Single and paired swaps in a nanobody against a precorrin methylase

A lone arginine marks the site studied here: it is the only basic residue on a surface otherwise made mostly of apolar side chains, small loop residues and two glutamates. The surface belongs to a precorrin methylase from Rhodobacterales, a member of an enzyme family that works in cobalamin (vitamin B12) biosynthesis. The binder is a nanobody (VHH). Every structure and every binding outcome below comes from a prediction model; none is measured.

Target sequence: MKIAGIGFRSGATIGSVLDAMERAGATGLRRLAVPAAKRDDPLISELIAQGFEVTPIPCETLARIATPTQSRISLHVYGTGSVAEACALAAGANSRLLVVRVVSADRMATAALAETGENS

Starting nanobody: EVQLVESGGGLVQAGGSLRLSCAASGSNFRRSIHRWYRQAPGKQRELVASIISGWGPSYVDSVKGRFTISRDNAENTLYLQMNSLKPEDTAVYYCWDYDTKTNGPPYWGQGTQVTVSS

Structure prediction before any mutation:
């Protein structure tokens, strides 16, 4: 199963997320993984309203995952090189990245694409 | 600058069908998210259906299997086909356009009344 890992800043819009997903080759994918720290952000409610399936990933899980790409903000806030990659990898068992972190044009959202087993 | 004009509402008996249209002008239609909302008397406006290019349609549970949202990108027109109508579907129906590349507010139509008699 494919899942998109999503990172975003305050003020990101659904357009930011869709653009990041398009750039990651994840157009049409409705399965998302996001950091649990963001679960109450209004953008999550918007994504659910659009029919996305959003899985929150605990911060302690994110901190344990090595990622191919790095950002200073992701390391500072989440303890992982890329929150998008870590979320995508953490959503299931024996996951592998298909697409490393990409950034939306407005730089407000990131996406990564993973293929994962059915069990998490 | 975006103008949305709904049409196709009216009075219909329960079990009947209606097709709503929403003509959009000034819209970046292909890249926009489109929705239908409805508002019954004394209630809050609620989402009915949504469509995103590349992701396709989604529906609230109460209308799944009865309503179909669609678009004609060549005519910049959003549709809602409503079948098996029930009295609880009585509401003013609004179309909604959100351009995914801007930070502006969404655009709303003025609404069209749908009345379903028992």
């Amino acid at each position: 199963m494919k899942i998109a890992g999503i990172g975003f800043r305050s003020g990101a819009t659904i357009g930011s997320v869709l653009d990041a997903m398009e750039r990651a080759g994840a157009t049409g994918l409705r399965r998302l993984a996001v950091p649990a720290a963001k679960r109450d952000d209004p953008l999550i409610s918007e994504l659910i309203a659009q029919g996305f399936e959003v899985t929150p990933i605990p911060c302690e899980t994110l901190a344990r995952i090595a990622t191919p790409t790095q950002s200073r903000i992701s390391l500072h806030v989440y303890g992982t090189g890329s929150v998008a990659e870590a979320c995508a990898l953490a959503a299931g068992a024996n996951s592998r990245l298909l697409v490393v972190r990409v950034v939306s044009a407005d730089r407000m959202a990131t996406a990564a694409l993973a293929e994962t087993g059915e069990n998490s | 600058e975006v103008q949305l004009v709904e049409s196709g509402g009216g009075l219909v008996q329960a079990g009947g069908s209606l097709r709503l249209s929403c003509a959009a002008s000034g819209s970046n239609f292909r890249r926009s998210i489109h929705r239908w909302y409805r508002q019954a008397p004394g209630k809050q406006r609620e989402l009915v259906a949504s469509i995103i290019s590349g992701w396709g349609p989604s529906y609230v549970d109460s209308v799944k299997g009865r309503f179909t949202i669609s678009r004609d990108n060549a005519e910049n027109t959003l549709y809602l086909q409503m079948n098996s109508l029930k009295p609880e579907d009585t509401a003013v129906y609004y179309c909604w356009d959100y351009d995914t590349k801007t930070n502006g507010p969404p655009y709303w139509g003025q609404g069209t009344q749908v009345t379903v008699s028992s």

Residues are numbered sequentially along each chain, not by an antibody scheme. The arginine is target R30, in a loop with T27, G28 and L29. Target helices supply I14, L18, M21, E22, E46, A49 and Q50, and further loops supply G11 to T13, G51 and F52. Each mutant is compared with the parent, the best design so far, and replaces it only when predicted to bind better.

1. The first mutant is Y98K/P106G, both swaps in CDR3. In the starting design, binder Y98 packs against target I14, while P106 has no lasting contact with the target. Carrying Y98K/P106G, the binder is predicted to attach to the target more firmly, and it becomes the parent. K98 now forms a salt bridge with target E46, and G106 still touches nothing steadily. Nearby, binder T100 gains backbone hydrogen bonds to T13 and G15 and packs on I14. The pairing of opposite charges at E46 is a likely contributor, but the two swaps arrive together and cannot be separated here.

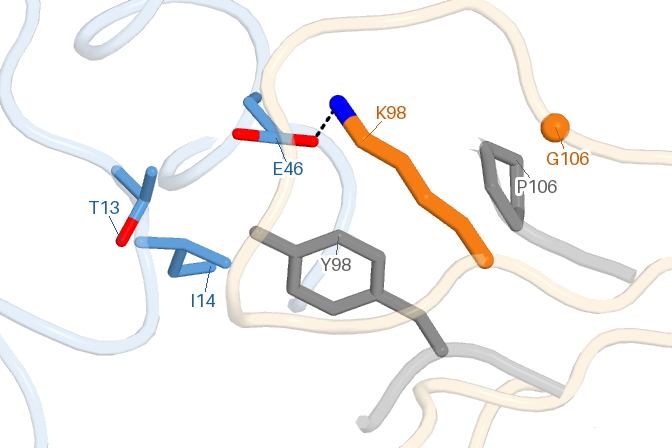
Close-up of Y98K/P106G, with the old side chains in gray, the new ones in orange and target residues T13, I14 and E46 in blue. These views use one predicted model apiece and draw its polar contacts as dashes; the text goes by what most predictions agree on, which may be fewer bonds.

2. The second mutant, P57L/S58D, alters the end of CDR2. In the parent, P57 lightly touches target R30, and S58 makes slight contact with R30, Q50 and G51. The P57L/S58D variant's affinity for the target is estimated to be far lower than that of the parent, which is kept. L57 loses its contact, whereas D58 forms a salt bridge with R30. Elsewhere, binder I52 no longer packs on L18, and G56 loses its backbone hydrogen bond to R30. The new charge pair apparently does not repay these losses, though the share of each swap is unknown.

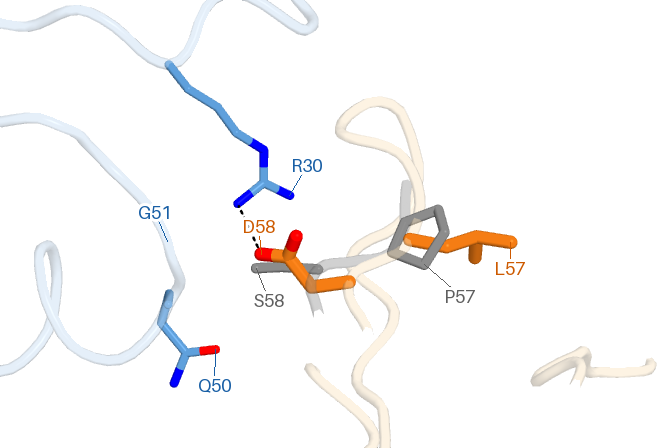
Close-up of P57L/S58D, with target residues R30, Q50 and G51.

3. The third mutant is W55V, in CDR2. W55 packs against target L18, M21, T27, G28, R30 and F52; its side chain hydrogen-bonds to the backbone of L29, and its own backbone hydrogen-bonds to R30. The predicted call on W55V is that it greatly reduces binding, so the parent stands. The model does not place V55 with confidence, so no replacement contacts can be described. A plausible reason is that valine is much smaller than tryptophan and has no side-chain group able to hydrogen-bond.

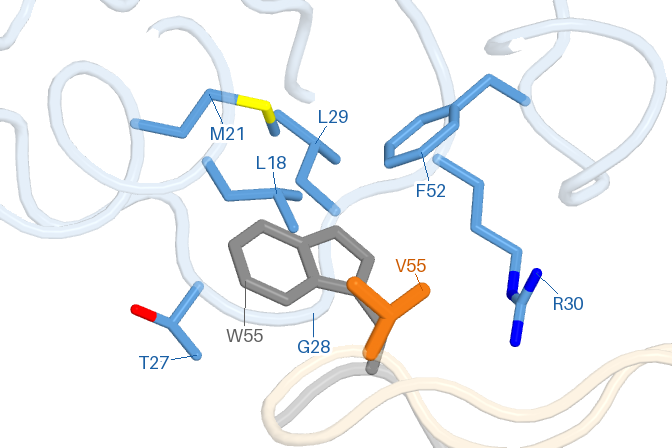
Close-up of W55V, with target residues L18, M21, T27, G28, L29, R30 and F52.

4. The fourth mutant is T100E, in CDR3. T100 packs on target I14, and its backbone hydrogen-bonds to T13 and to the backbone of G15. Carrying T100E, the binder is predicted to form an interaction with the target that is much weaker than the parent's, and the swap is dropped. E100 has no reliably modelled position. Glutamate is larger than threonine and charged, which probably suits the apolar side chain of I14 poorly.

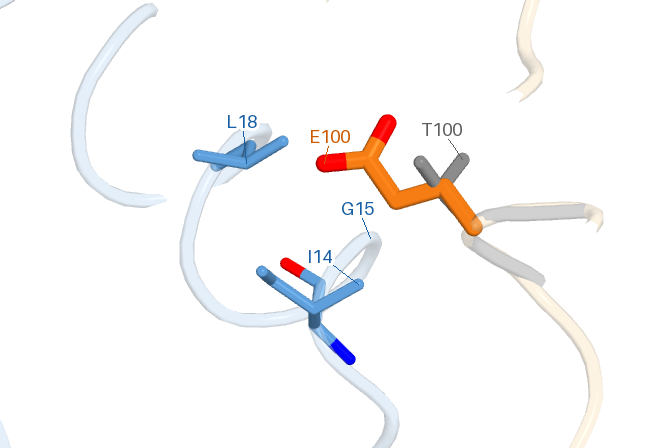
Close-up of T100E, the variant laid onto the earlier design's pose, with target residues I14, G15 and L18.

5. The fifth mutant, K98L, returns to the CDR3 lysine that forms a salt bridge with target E46. Carrying K98L, the binder is predicted to attach to the target far less firmly, and the parent is unchanged. L98 only grazes E46. Binder R35 takes up a salt bridge with the same glutamate, while I52 loses its packing on L18. Leucine cannot offer E46 a positive charge, but since R35 does so instead, the contacts do not fully explain so large a drop.

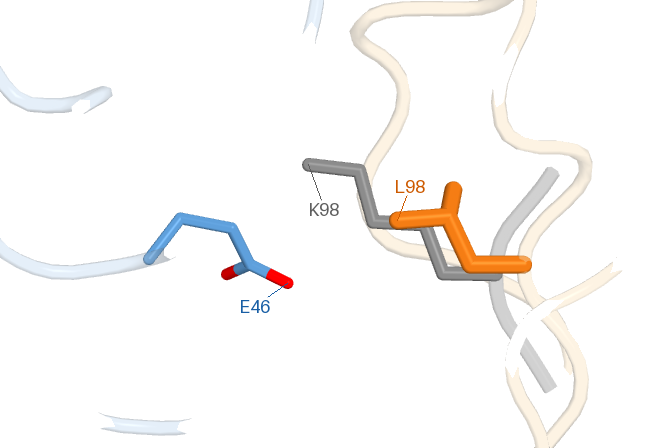
Close-up of K98L, with target residue E46.

6. The sixth mutant is G54P, in CDR2, where G54 makes only slight contact with target T27 and G28. The G54P variant's affinity for the target is estimated to be higher than that of the parent, and it becomes the new parent. P54 packs on T27. Further off, binder I33 now packs on E46, L47 packs on A49, and the S50 side chain hydrogen-bonds to the backbone of A49. Proline has more apolar surface than glycine to lay against the loop, which may account for part of the gain.

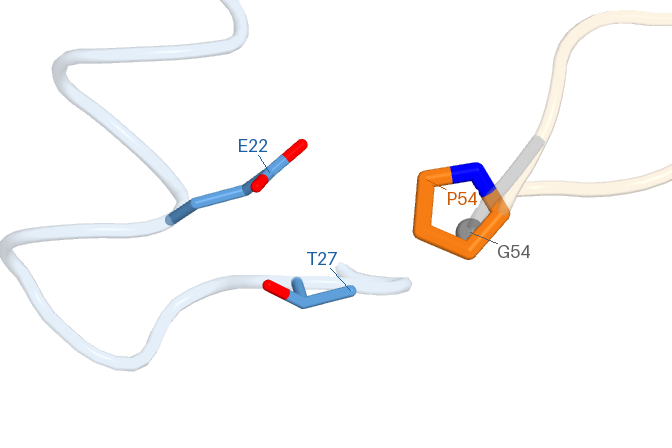
Close-up of G54P, with target residues E22 and T27.

7. The seventh mutant is N103V, in CDR3. The N103 side chain hydrogen-bonds to the backbone of target G11 and packs on T13. The predicted call on N103V is a large reduction in binding, and the parent is retained. V103 keeps only faint contact with G11 and T13, and two contacts with E46 vanish: the packing of I33 and the salt bridge from K98. Valine's side chain cannot form hydrogen bonds, so the loss of the link to G11 is a likely part of the cause.

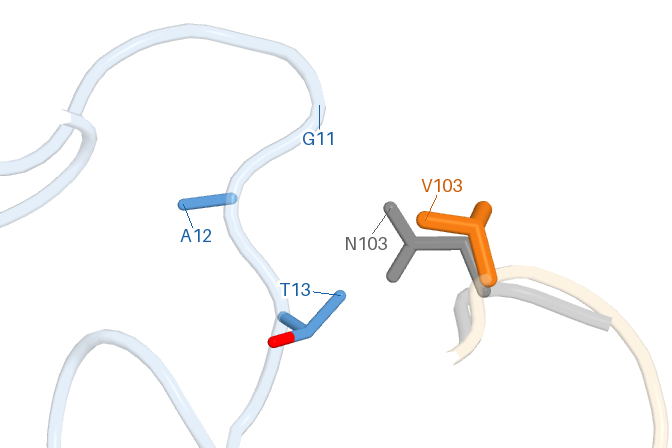
Close-up of N103V, with target residues G11, A12 and T13.

8. The eighth mutant is I51E, in CDR2, where I51 brushes against target Q50. Carrying I51E, the binder is predicted to form an interaction with the target that roughly matches the parent's, so the parent is not replaced. E51 hydrogen-bonds to Q50 through its backbone. Because that bond does not involve the side chain, the change from apolar to acidic may simply matter little here.

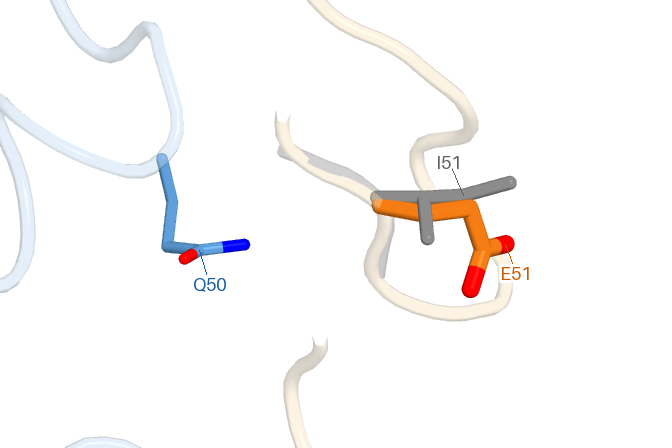
Close-up of I51E, with target residue Q50.

9. The ninth mutant is N103H, at the CDR3 position whose asparagine side chain bonds to the backbone of target G11 and packs on T13. Carrying N103H, the binder is predicted to attach to the target far less firmly, and the parent remains. H103 keeps the hydrogen bond to G11 and packs on both G11 and T13, so the local contacts do not explain the result. Elsewhere, I33 loses its packing on E46 and S50 its packing on Q50. Histidine's greater bulk may disturb the wider fit.

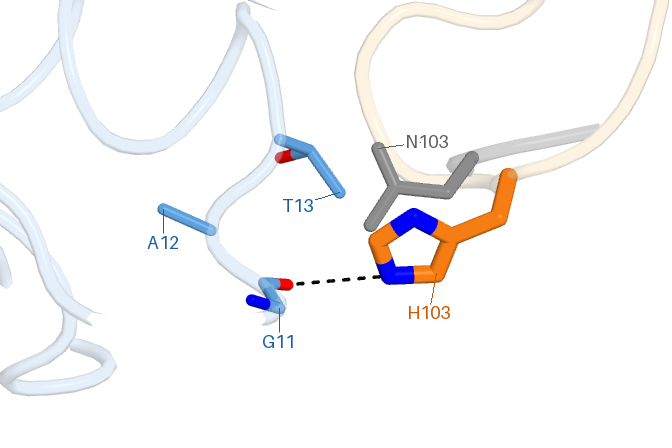
Close-up of N103H, with target residues G11, A12 and T13.

10. The tenth mutant, S58D/K101S, joins a CDR2 swap to one in CDR3. S58 lightly touches target R30, Q50 and G51, and K101 lightly touches T13. The S58D/K101S variant's affinity for the target is estimated to be far lower than the parent's, which stays in place. D58 has only slight contact with R30, and S101 is as marginal at T13 as the lysine was. The packing of I33 on E46 and the contacts of L47 and S50 with A49 disappear. Nothing at the swapped positions accounts for this, and the pair cannot be untangled.

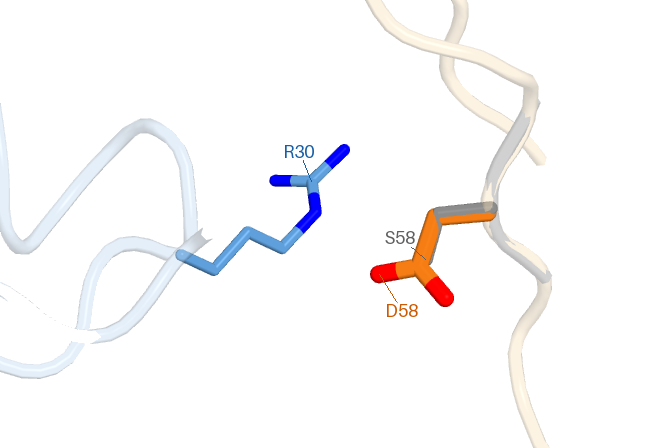
Close-up of S58D from the S58D/K101S mutant, the old binder laid onto the new pose, with target residue R30.

11. The eleventh mutant is I33Y, in CDR1. I33 packs on target I14, E46 and Q50. The predicted call on I33Y is that it enhances binding, and it becomes the parent. Y33 still packs on I14 and Q50 and adds a hydrogen bond to E46. R35 now forms a salt bridge with E46 and packs on A49, and I52 packs on I14, while K98 gives up its salt bridge. Tyrosine probably suits this spot because it combines an aromatic ring with a polar hydroxyl, facing a mixed apolar and polar patch.

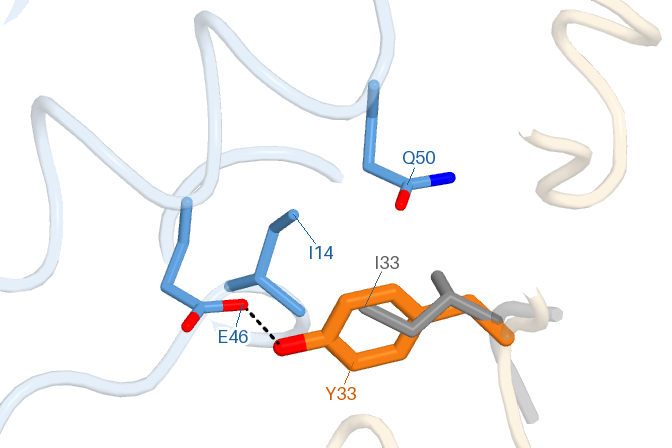
Close-up of I33Y, with target residues I14, E46 and Q50.

12. The twelfth mutant is Y33T/I52L. Y33 packs on target I14 and Q50 and hydrogen-bonds to E46; I52, in CDR2, packs on I14, L18 and Q50. Carrying Y33T/I52L, the binder is predicted to form an interaction with the target that is much weaker than the parent's, and neither swap is kept. Neither T33 nor L52 is placed with confidence. Threonine lacks the ring and bulk of tyrosine, which may be part of the reason, but the effect of I52L is not isolated.

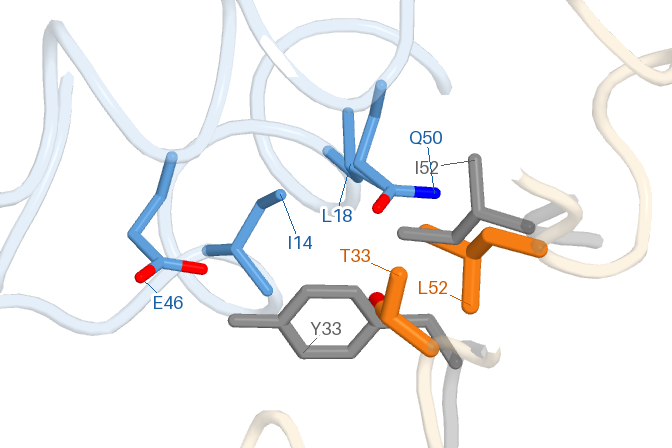
Close-up of Y33T/I52L, the variant laid onto the earlier design's pose, with target residues I14, L18, E46 and Q50.

13. The thirteenth mutant is I51N/S58G, both swaps in CDR2. I51 now has a backbone hydrogen bond to target Q50, and S58 lightly touches R30, Q50 and G51. Carrying I51N/S58G, the binder is predicted to attach to the target far less firmly, and the parent holds. N51 merely brushes Q50, and G58 has no lasting contact. R35 loses its salt bridge with E46 and its packing on A49, and P54 loses its packing on E22. These lost contacts fit the predicted drop, but do not show which swap is responsible.

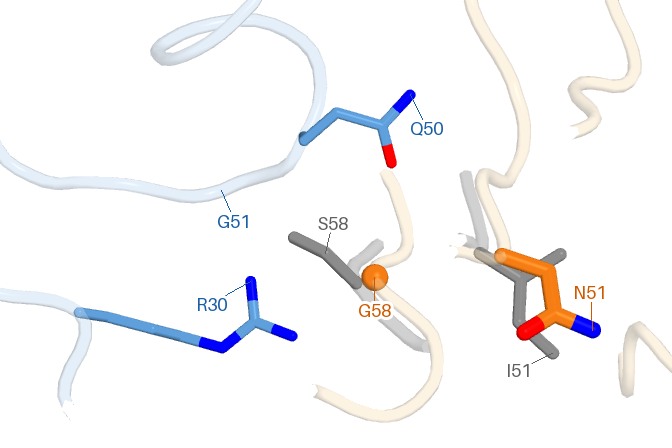
Close-up of I51N/S58G, with target residues R30, Q50 and G51.

14. The fourteenth mutant is Y33T/I52D, at the positions where Y33 meets target I14, Q50 and E46 and I52 packs on I14, L18 and Q50. The Y33T/I52D variant's affinity for the target is estimated to be far lower than that of the parent, which is kept. Again neither new side chain has a dependable position. An acidic residue is likely a poor replacement for isoleucine beside I14 and L18, although Y33T is present too and may contribute.

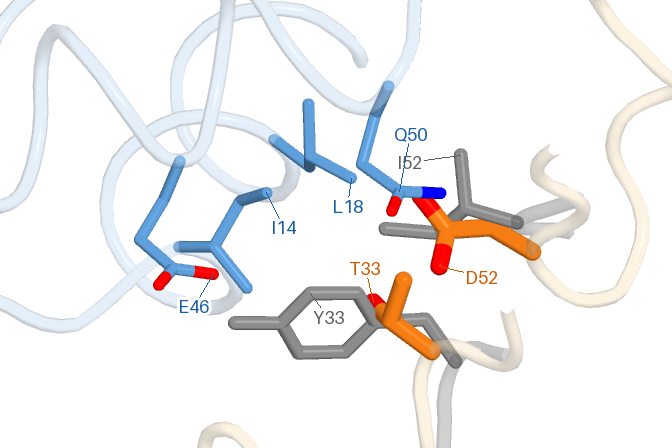
Close-up of Y33T/I52D, the variant laid onto the earlier design's pose, with target residues I14, L18, E46 and Q50.

15. The fifteenth mutant is K101R, in CDR3, where K101 has slight contact with target T13. The predicted call on K101R is that it does next to nothing to binding, and the parent is not replaced. R101 touches T13 just as lightly. The swap preserves the positive charge at a position with little contact, which fits the small effect.

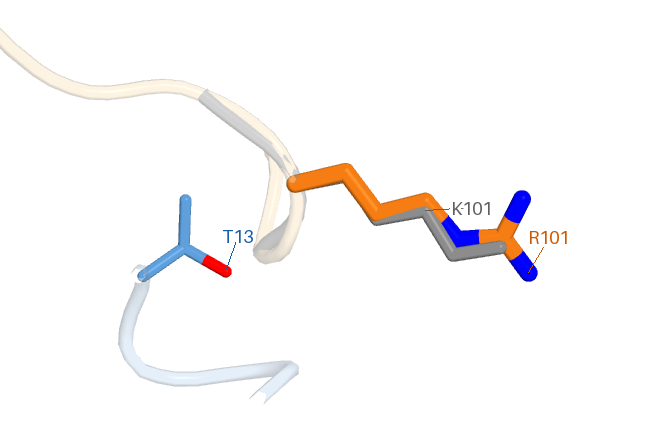
Close-up of K101R, with target residue T13.

16. The sixteenth mutant is K98Y, in CDR3. In the current parent, K98 makes only slight contact with target E46. Carrying K98Y, the binder is predicted to form an interaction with the target that is much weaker than the parent's, and the swap is not carried forward. Y98 has no trustworthy modelled position. Tyrosine lacks lysine's positive charge near E46, which may matter, but so slight a contact does not by itself explain so large a loss.

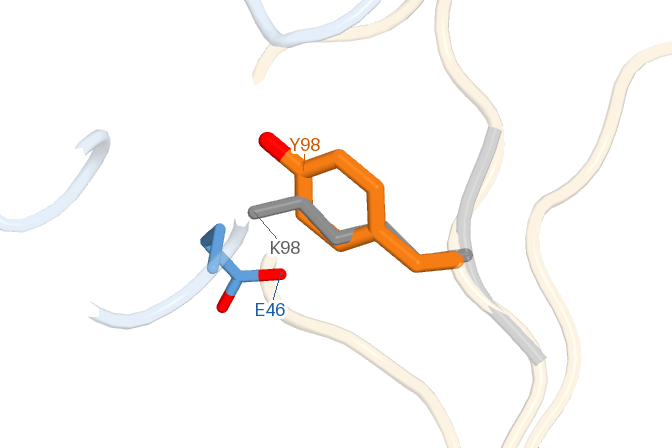
Close-up of K98Y, the variant laid onto the earlier design's pose, with target residue E46.

The best design overall is therefore the I33Y mutant, which carries I33Y, G54P, Y98K and P106G relative to the start and is predicted to bind far better than it.

Final nanobody: EVQLVESGGGLVQAGGSLRLSCAASGSNFRRSYHRWYRQAPGKQRELVASIISPWGPSYVDSVKGRFTISRDNAENTLYLQMNSLKPEDTAVYYCWDKDTKTNGPGYWGQGTQVTVSS

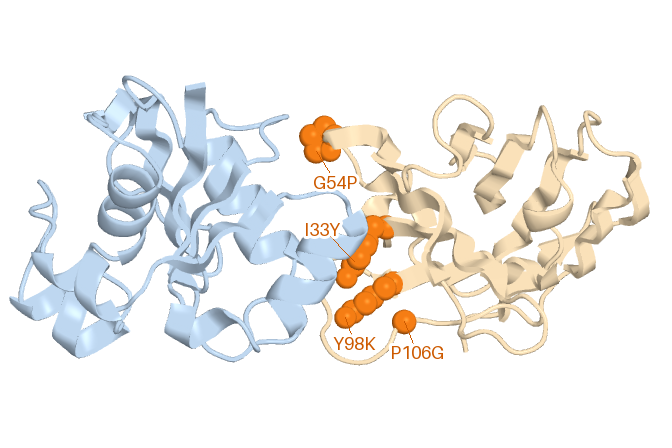
The whole final complex, with the target in pale blue, the binder in pale orange and the side chains that differ from the start shown as orange spheres.

What this target wants from a binder

The predictions favor a large aromatic at binder position 55: tryptophan spans target L18, M21, T27, R30 and F52, and valine does not replace it. Beside it, proline at 54 is preferred to glycine against T27. At 33, tyrosine is favored over isoleucine, serving I14, Q50 and E46 together; threonine appears only in failing pairs. Isoleucine at 52 packs on I14 and L18, and leucine or aspartate there is doubtful, though each is tested only alongside Y33T.

Target E46 calls for positive charge or a hydrogen-bonding group. R35 and Y33 supply these in the final model, and lysine at 98 is favored over leucine and tyrosine even where its own contact is slight. In CDR3, the predictions favor keeping asparagine at 103, since neither valine nor histidine substitutes for it, and threonine at 100, where glutamate is to be avoided beside I14.

Positions 51 and 101 look more tolerant, accepting I51E and K101R with little predicted change, but I51N and K101S occur only in failing pairs. Position 58 warrants caution: aspartate fails in two pairs and glycine in one, never alone. An acid facing R30 looks attractive on paper, yet even the pair that forms that salt bridge is predicted to bind far worse. A new contact is best judged by what the rest of the interface loses.